Interviewer: What surface does this nanobody cover on its target, a four helix bundle protein from Verrucomicrobiae?

Designer: It starts out across a short loop and the helices on either side, reaching the C-terminal helix and a stretch near the N-terminus. The structures are computed, and every effect on binding is a judgment from a model's rating of the interface, with nothing measured.

Interviewer: Here are the sequences, each numbered consecutively, without a special antibody scheme.

Target: MEEREPTYDLEERTFQFALAVRLCISKFQWTKTQWSDCDQLLRSSGSVAANYIEANNAVSKPDFLFRIRIAKKEASESKLWLRLLGETSENESTQAALSVLFKESDELTRILATILRNSK

Starting nanobody: QVQLVETGGGLVQTGGSLRLSCKASGRTSSINSVGWFRQAPGKERDFVAKIRWKDGGTTYADSVKGRFTISRDNASNMVYLLMNNLKPEDTAVYYCAALVLPELAEGDYRIDEYWGQGTQVTVSS

Modelled complex:
């Protein structure tokens, strides 16, 4: 079923999120007041992917869930930076790109939260 | 969904060797990794060694590096722990455990951990 392929490979999905953030930042021009937010978004989005990779290398369930908590926190933080960048951008093309990334960061946050809730 | 059965425990003298076996059955294609853990009386359960199902990558606790070897036979779904140069401090109940990661395509948003019943290893002086 076509809708199943991207969702079951969270390692790839989180990598693609981090990559899409980097491509977005490199594609557009940013004001001086946005530079710190871009830097924070680069760090947090990369950290989602990095912590999910570490979760997949976990030796135990508690070790896995520890990494998922960090990944969720970083996905949620990415939402903050994406919203701030979107609210401070006037270019419609920039706003549209940021909106797509915000939606993805929100979905990742919810997926990771569900894993935590279901795996207590 | 995954069942694990340990065998191969027993009594051995210091300096001796022993091989533990773990038979995995059930939905073994969903396993991410299988590891060995041990618990001495009055102590917490400690990690010993792990092998990843897909690529065979191994991880060892520092206390057993160079003495213990974890391996896997894909055809039989057996995981082995070869324990060489055994010491009295290796005395413990040894457990194998399987880690099954979330499978989002099937709506499975949870991690599962399956444990065997344990096998006693006793190392005498």
């Amino acid at each position: 079923m076509e809708e199943r392929e991207p969702t079951y490979d969270l390692e790839e999905r989180t990598f693609q999120f981090a990559l899409a953030v980097r491509l977005c930042i490199s594609k557009f021009q940013w004001t001086k007041t946005q530079w710190s937010d871009c830097d924070q978004l680069l760090r947090s989005s990369g950290s989602v992917a990095a912590n999910y990779i570490e979760a997949n290398n976990a030796v135990s369930k508690p070790d896995f869930l520890f990494r998922i908590r960090i990944a969720k926190k970083e996905a949620s933080e990415s939402k903050l930076w994406l919203r701030l960048l979107g609210e401070t951008s006037e270019n419609e093309s920039t706003q549209a790109a940021l909106s797509v990334l915000f939606k993805e960061s929100d979905e990742l946050t919810r997926i990771l939260a569900t894993i935590l809730r279901n795996s207590k | 969904q995954v069942q694990l059965v340990e065998t191969g425990g027993g009594l051995v003298q210091t300096g001796g060797s022993l091989r533990l076996s773990c038979k995995a059955s059930g939905r073994t294609s969903s396993i991410n990794s299988v590891g060995w853990f041990r618990q001495a009386p009055g102590k917490e359960r400690d990690f010993v060694a792990k092998i990843r199902w897909k690529d065979g990558g191994t991880t060892y606790a520092d206390s057993v590096k160079g003495r213990f070897t974890i391996s896997r036979d894909n055809a039989s779904n057996m995981v082995y722990l070869l324990m060489n140069n055994l010491k009295p401090e290796d005395t413990a109940v040894y457990y194998c455990a399987a880690l099954v990661l979330p499978e989002l395509a099937e709506g499975d948003y949870r991690i599962d951990e399956y444990w065997g019943q344990g096998t006693q290893v006793t190392v005498s002086s």

How do they fit together?

Designer: The binder's F47, K50 and R52 meet the target around N57, A58 and V59. CDR3 supplies most of the rest, including the binder's I111, which rests against target K61, F64 and L65. The target has its own I111, so I'll distinguish them.

Interviewer: What happens with L104R and D108E, both in CDR3?

Designer: This design is expected to be a stronger binder, and it becomes the current lead. L104 lay against target Y8 and L10, whereas in the shifted pose the arginine only grazes target P6. Neither acid at 108 has a lasting contact. Those contacts don't explain the gain, and neither mutation can be credited alone.

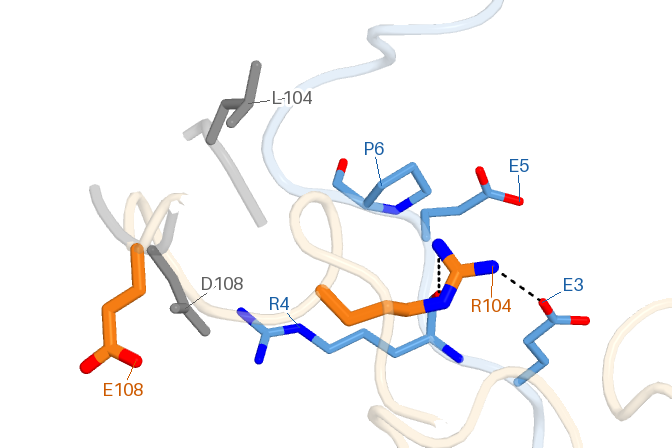
L104R and D108E near target E3, R4, E5 and P6, with the old binder overlaid on the new pose, old side chains gray, new ones orange and target residues blue. Each close-up shows one of several predicted models, with close polar atoms joined by dashes; the discussion ignores those that don't recur across predictions.

Interviewer: And R52Y in CDR2 with I111D in CDR3?

Designer: The predicted effect is strongly negative, so both are dropped. R52 hydrogen-bonded to target N57, and the binder's I111 sat against target K61, F64 and L65. The model can no longer place the nanobody reliably. Burying a charge beside phenylalanine and leucine is probably costly, though losing the arginine could matter too.

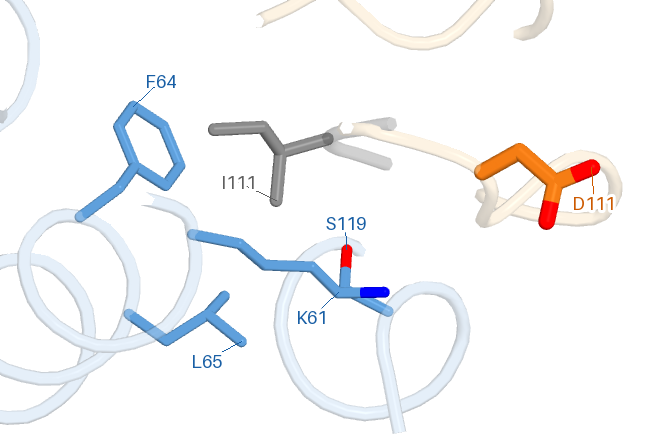
I111D overlaid on the earlier pose, with target K61, F64, L65 and S119.

Interviewer: How about N32S in CDR1 and E103M in CDR3?

Designer: They are expected to reduce affinity, and the lead stays. E103 lay along target Y8, D9 and L10, hydrogen-bonding to Y52 and the L10 backbone. Methionine removes a like-charge pairing with D9, but gives up those bonds and only brushes P6. Serine at 32 loses a faint contact with target N56. Either mutation could be responsible.

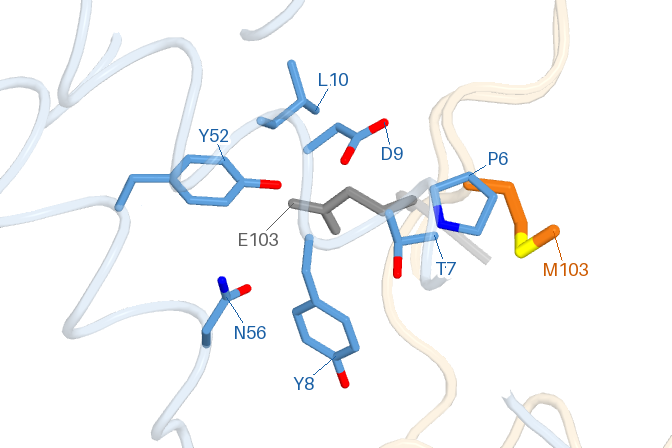
E103M with target P6 through L10, Y52 and N56.

Interviewer: What does reversing a CDR1 charge with R27E do?

Designer: Predicted affinity is essentially unchanged, so it isn't kept. Neither side chain holds on to the target, which probably leaves the charge with little to act on.

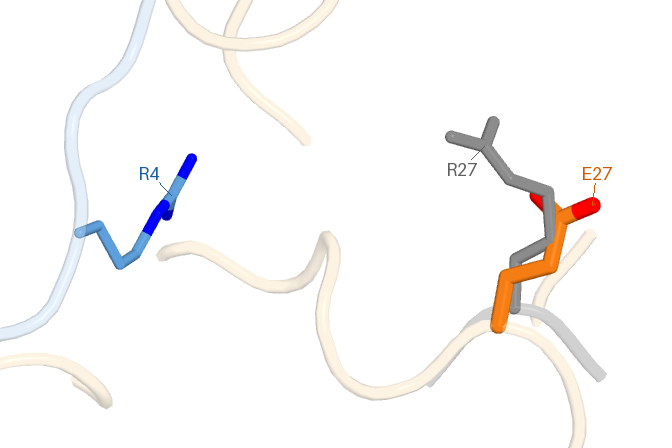
R27E and target R4.

Interviewer: What about N32D together with Y109R in CDR3?

Designer: That is expected to be a weaker binder, and it is set aside. Y109 spread its ring over target Y8, I111, T114 and I115. Of these, arginine reaches only target I111, though the backbone bond to N118 survives and the binder's G107 adds another. A broad ring plausibly suits this largely nonpolar patch better than a flexible, charged chain. However, position 32 also loses its light touch on target N56, so the cause isn't isolated.

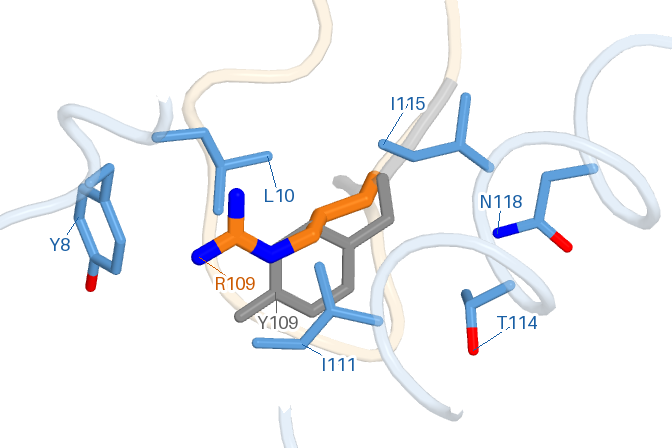
Y109R with target Y8, L10, I111, T114, I115 and N118.

Interviewer: Suppose tyrosines go into CDR1 and CDR2, with S29Y and K54Y?

Designer: The pair is expected to reduce affinity sharply, and neither is retained. These positions have no persistent target contact before or after, so the contacts leave the drop unexplained.

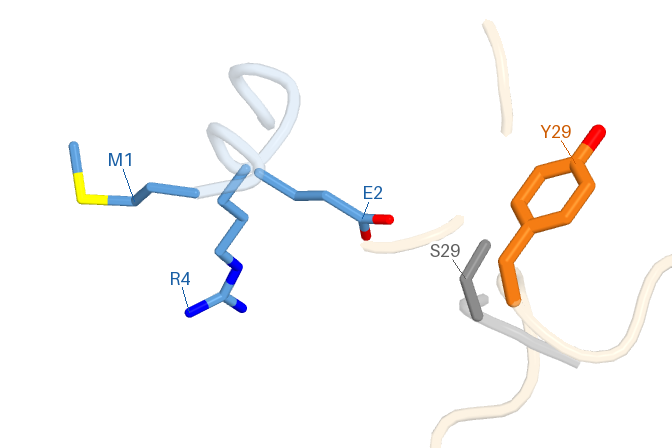
S29Y with target M1, E2 and R4.

Interviewer: And two asparagines in CDR3, G107N and R110N?

Designer: The predicted effect is negative, leaving the lead as it is. R110 rested against target N118 and S119, while the shorter asparagine hardly reaches N118. Next door, the binder's I111 loses its backbone bond to S119. It gains contact with target I115, as K50 does with A58, but apparently that doesn't compensate. Position 107 stays clear of the target, although replacing a glycine could restrict the loop.

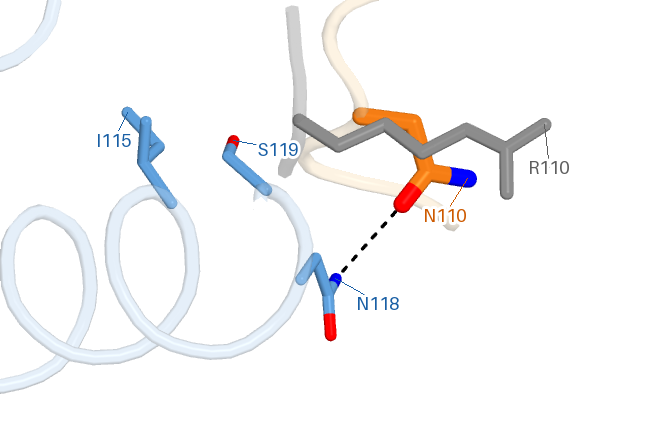
R110N with target I115, N118 and S119.

Interviewer: What comes of L99D and L101R, also in CDR3?

Designer: This is expected to be a much weaker binder, and it is discarded. L99 leaned on target S60, and L101 on N56 and F64. With both charged, no dependable pose emerges. The cost of stripping water from charged groups is a plausible reason.

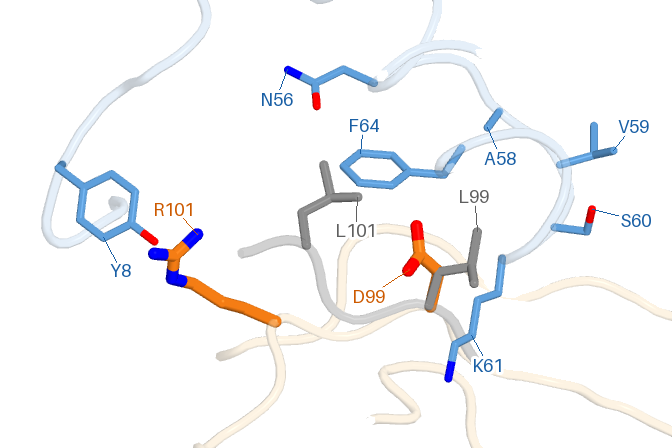
L99D and L101R overlaid on the earlier pose, with target residues including N56, S60, K61 and F64.

Interviewer: And L99D alone?

Designer: Again the predicted effect is strongly negative, and the lead stands. The leucine that met target S60 is gone, and the pose is again uncertain. So this mutation is enough by itself, and we can't tell what L101R contributes. Leucine may provide close packing that a short carboxylate cannot, even with target K61 nearby.

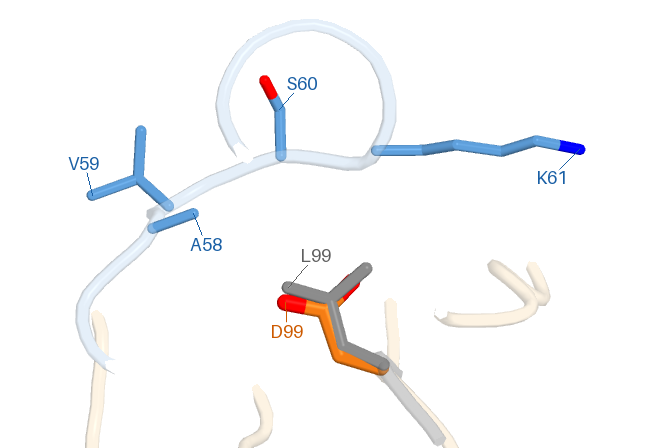
L99D overlaid on the earlier pose, with target A58, V59, S60 and K61.

Interviewer: What does I111Y do on the binder?

Designer: It is expected to reduce affinity greatly, so isoleucine stays. That residue fitted against target K61, F64 and L65 while its backbone bonded to S119. Tyrosine yields no trustworthy placement. I infer that the site has too little room for its ring and hydroxyl.

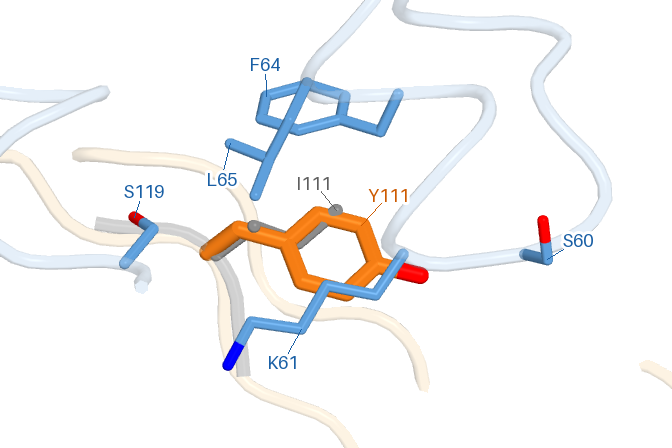
The binder's I111Y with target S60, K61, F64, L65 and S119.

Interviewer: How does shortening an acid with E103D turn out?

Designer: The predicted effect is neutral, and it isn't adopted. Aspartate only skims target T7 and Y8, losing the bonds to Y52 and L10 along with the close approach to D9. Those changes may cancel, or the bonds may be worth little. This cautions against blaming the E103M design's result on lost bonds alone.

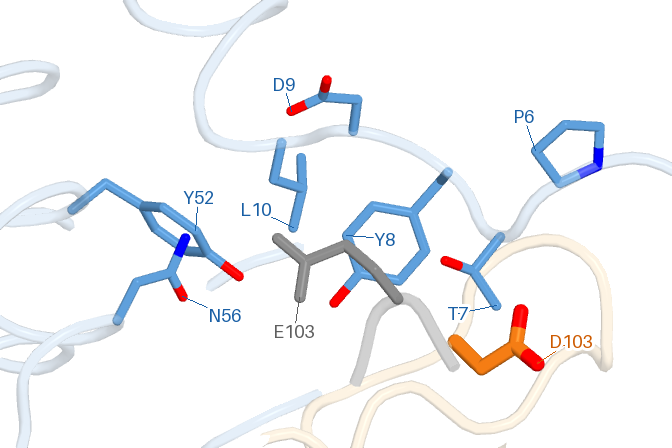
E103D with target P6 through L10, Y52 and N56.

Interviewer: What about P102M and I111T in CDR3?

Designer: Expected affinity is about level, so the lead holds. P102 touched target F64 and I115, with a backbone bond to Y8. The pose shifts, and methionine lies against E3 and R4 instead. The binder's L99 and L101 lose their packing, while R27, S29 and N32 gain hydrogen bonds to target E3, E5 and N56 respectively. Threonine keeps the isoleucine's contacts, suggesting that a compact, uncharged residue fits at 111 even with some polarity.

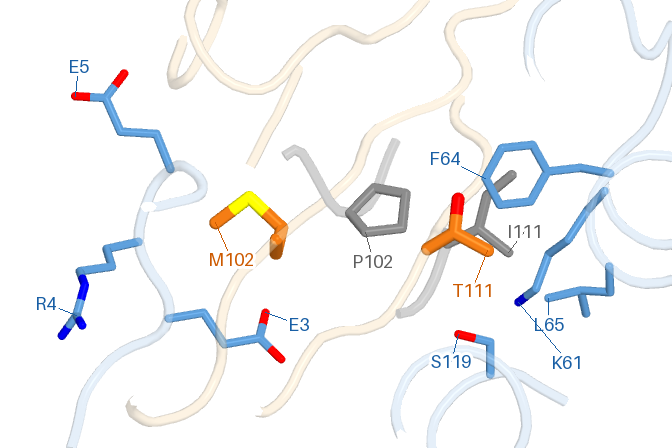
P102M and I111T with target E3, R4, E5, K61, F64, L65 and S119.

Interviewer: And P102E with I111L at the same positions?

Designer: These are expected to enhance affinity, and both enter the current lead. Leucine preserves the packing on target K61, F64 and L65 and the backbone bond to S119. Glutamate gives up the proline's contacts and makes no stable ones. As the pose shifts, the binder's N32 and K50 gain hydrogen bonds to target N56, K50 trades V59 for A58, and L101 leaves N56 and F64. Removing proline may let the loop settle differently, but the two mutations aren't separated.

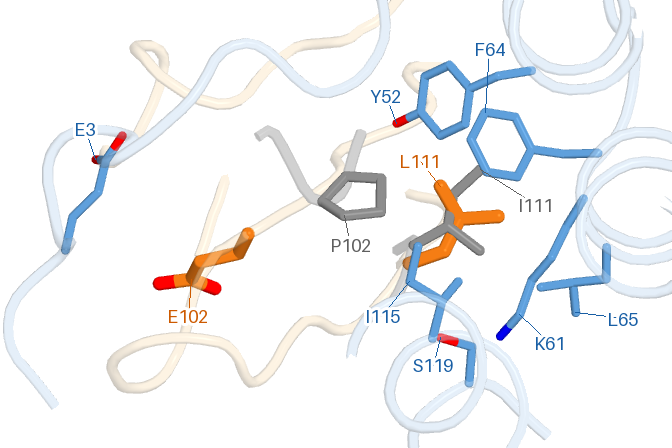
P102E and I111L with target E3, Y52, K61, F64, L65, I115 and S119.

Interviewer: From there, what do S29N and L111W do?

Designer: The design is expected to be a far weaker binder, and it goes no further. S29 had a hydrogen bond to target E3, and L111 occupied the site by F64 and L65. Now the model finds no convincing arrangement. Crowding by tryptophan would agree with the tyrosine result, though S29N may contribute.

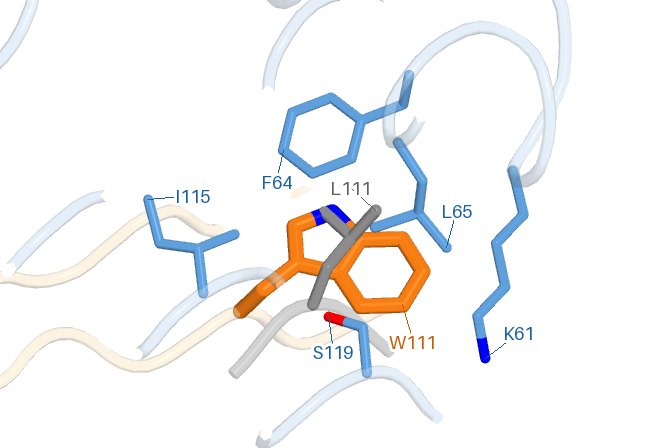
L111W with target K61, F64, L65, I115 and S119.

Interviewer: And L101F with L111Y?

Designer: The predicted effect is heavily negative, so both leucines remain. L101 was against target I115, and L111 against K61, F64 and L65, but the variant's pose is unresolved. Tyrosine at 111 had this effect alone in an earlier lead, so we learn little about phenylalanine at 101.

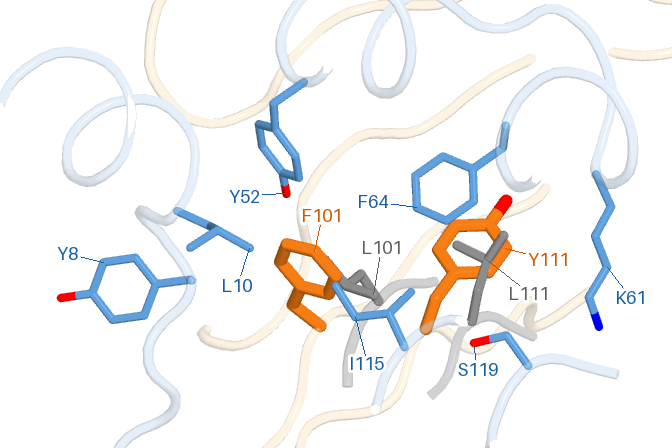
L101F and L111Y with target residues including K61, F64, I115 and S119.

Interviewer: What about the CDR3 charge reversal E106R?

Designer: It is expected to leave affinity much the same, and it isn't carried forward. Glutamate only grazed target R4, and arginine has no regular partner. The opposite charges evidently weren't forming an important pair.

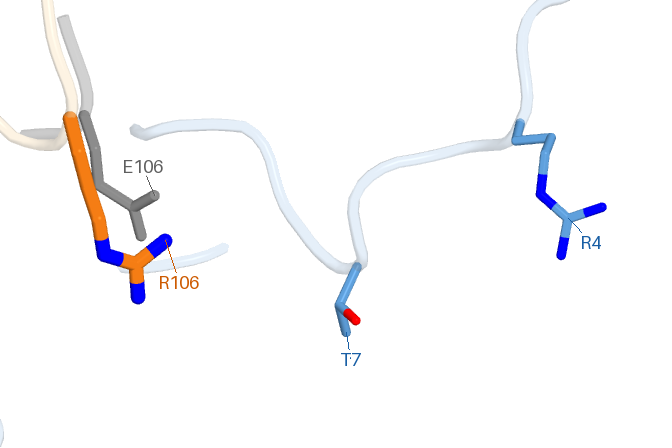
E106R with target R4 and T7.

Interviewer: What happens if R104L restores the original leucine?

Designer: It is expected to enhance affinity, making this the current lead. Arginine was just touching target R4, another positive residue. Leucine packs against target N118, far along the chain from its original partners. The binder's E108 also gains a hydrogen bond to N118, and K50 returns to V59. An uncharged side chain probably sits better in this rearranged loop. It hints that D108E drove the earlier gain, but the surroundings have changed too much to be sure.

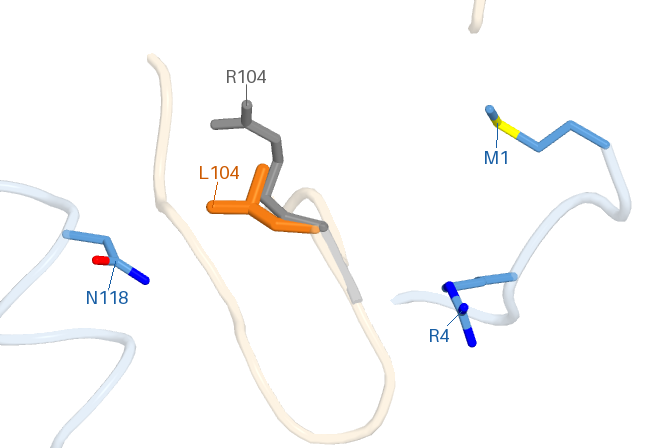
R104L with target M1, R4 and N118.

Interviewer: And S33L in CDR1 with D55S in CDR2?

Designer: They are expected to give a weaker binder, so neither is kept. Serine at 33 lightly touched target A58, and leucine only brushes A58 and N56. Position 55 stays off the target. R52 gains contact with N56, but K50 loses its bond to that residue's backbone and L99 leaves target S60. The added bulk may disturb its neighbours, though D55S could share responsibility.

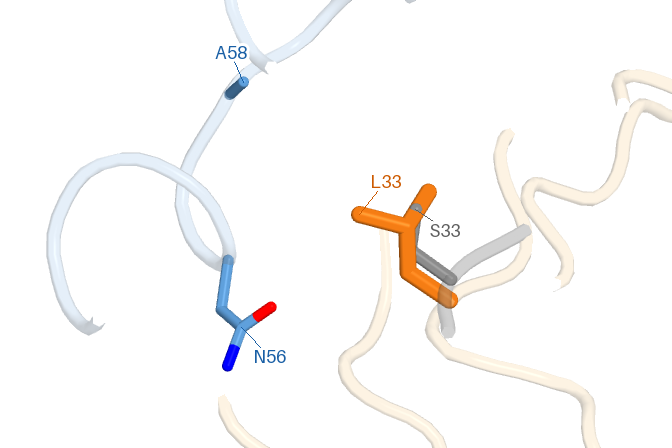
S33L with target N56 and A58.

Interviewer: Which design is best overall?

Designer: The lead reached with R104L, which differs from the start by P102E, D108E and I111L. It is expected to be a much stronger binder than the starting nanobody, and its interface is modelled with confidence.

Its sequence is: QVQLVETGGGLVQTGGSLRLSCKASGRTSSINSVGWFRQAPGKERDFVAKIRWKDGGTTYADSVKGRFTISRDNASNMVYLLMNNLKPEDTAVYYCAALVLEELAEGEYRLDEYWGQGTQVTVSS

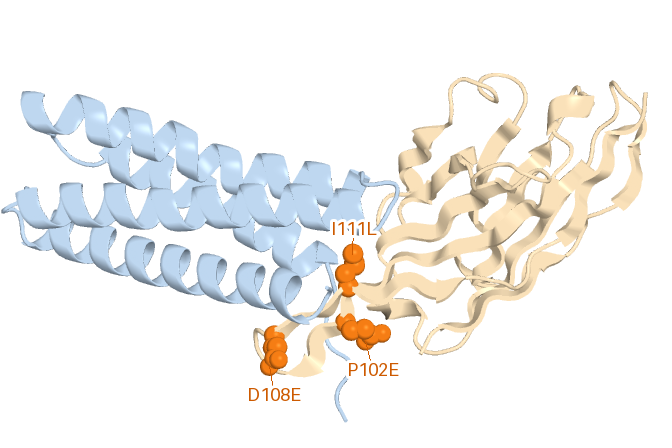
The final complex, with the target pale blue, the binder pale orange and side chains that differ from the start as orange spheres.

Interviewer: So what does this target want from a binder?

Designer: The predictions favor a modest, uncharged side chain at binder position 111, against target K61, F64 and L65, with its backbone bonded to S119. Leucine is in the best design, and isoleucine and threonine also fit. They favor leucine at 99 beside target S60 and, in the final loop arrangement, at 104 against N118.

With less certainty, since these weren't changed alone, they support L101 on target I115, a ring at 109 over target L10, I111 and I115, and long polar side chains at 108 and 110 around N118. The binder's N32, K50 and R52 supply hydrogen bonds along target N56 to A58, while F47 covers V59.

The predictions argue most clearly against aspartate at 99 and a large aromatic at 111, and probably against a charge at 111 too. Charge reversals at the peripheral positions 27 and 106 offer no predicted benefit.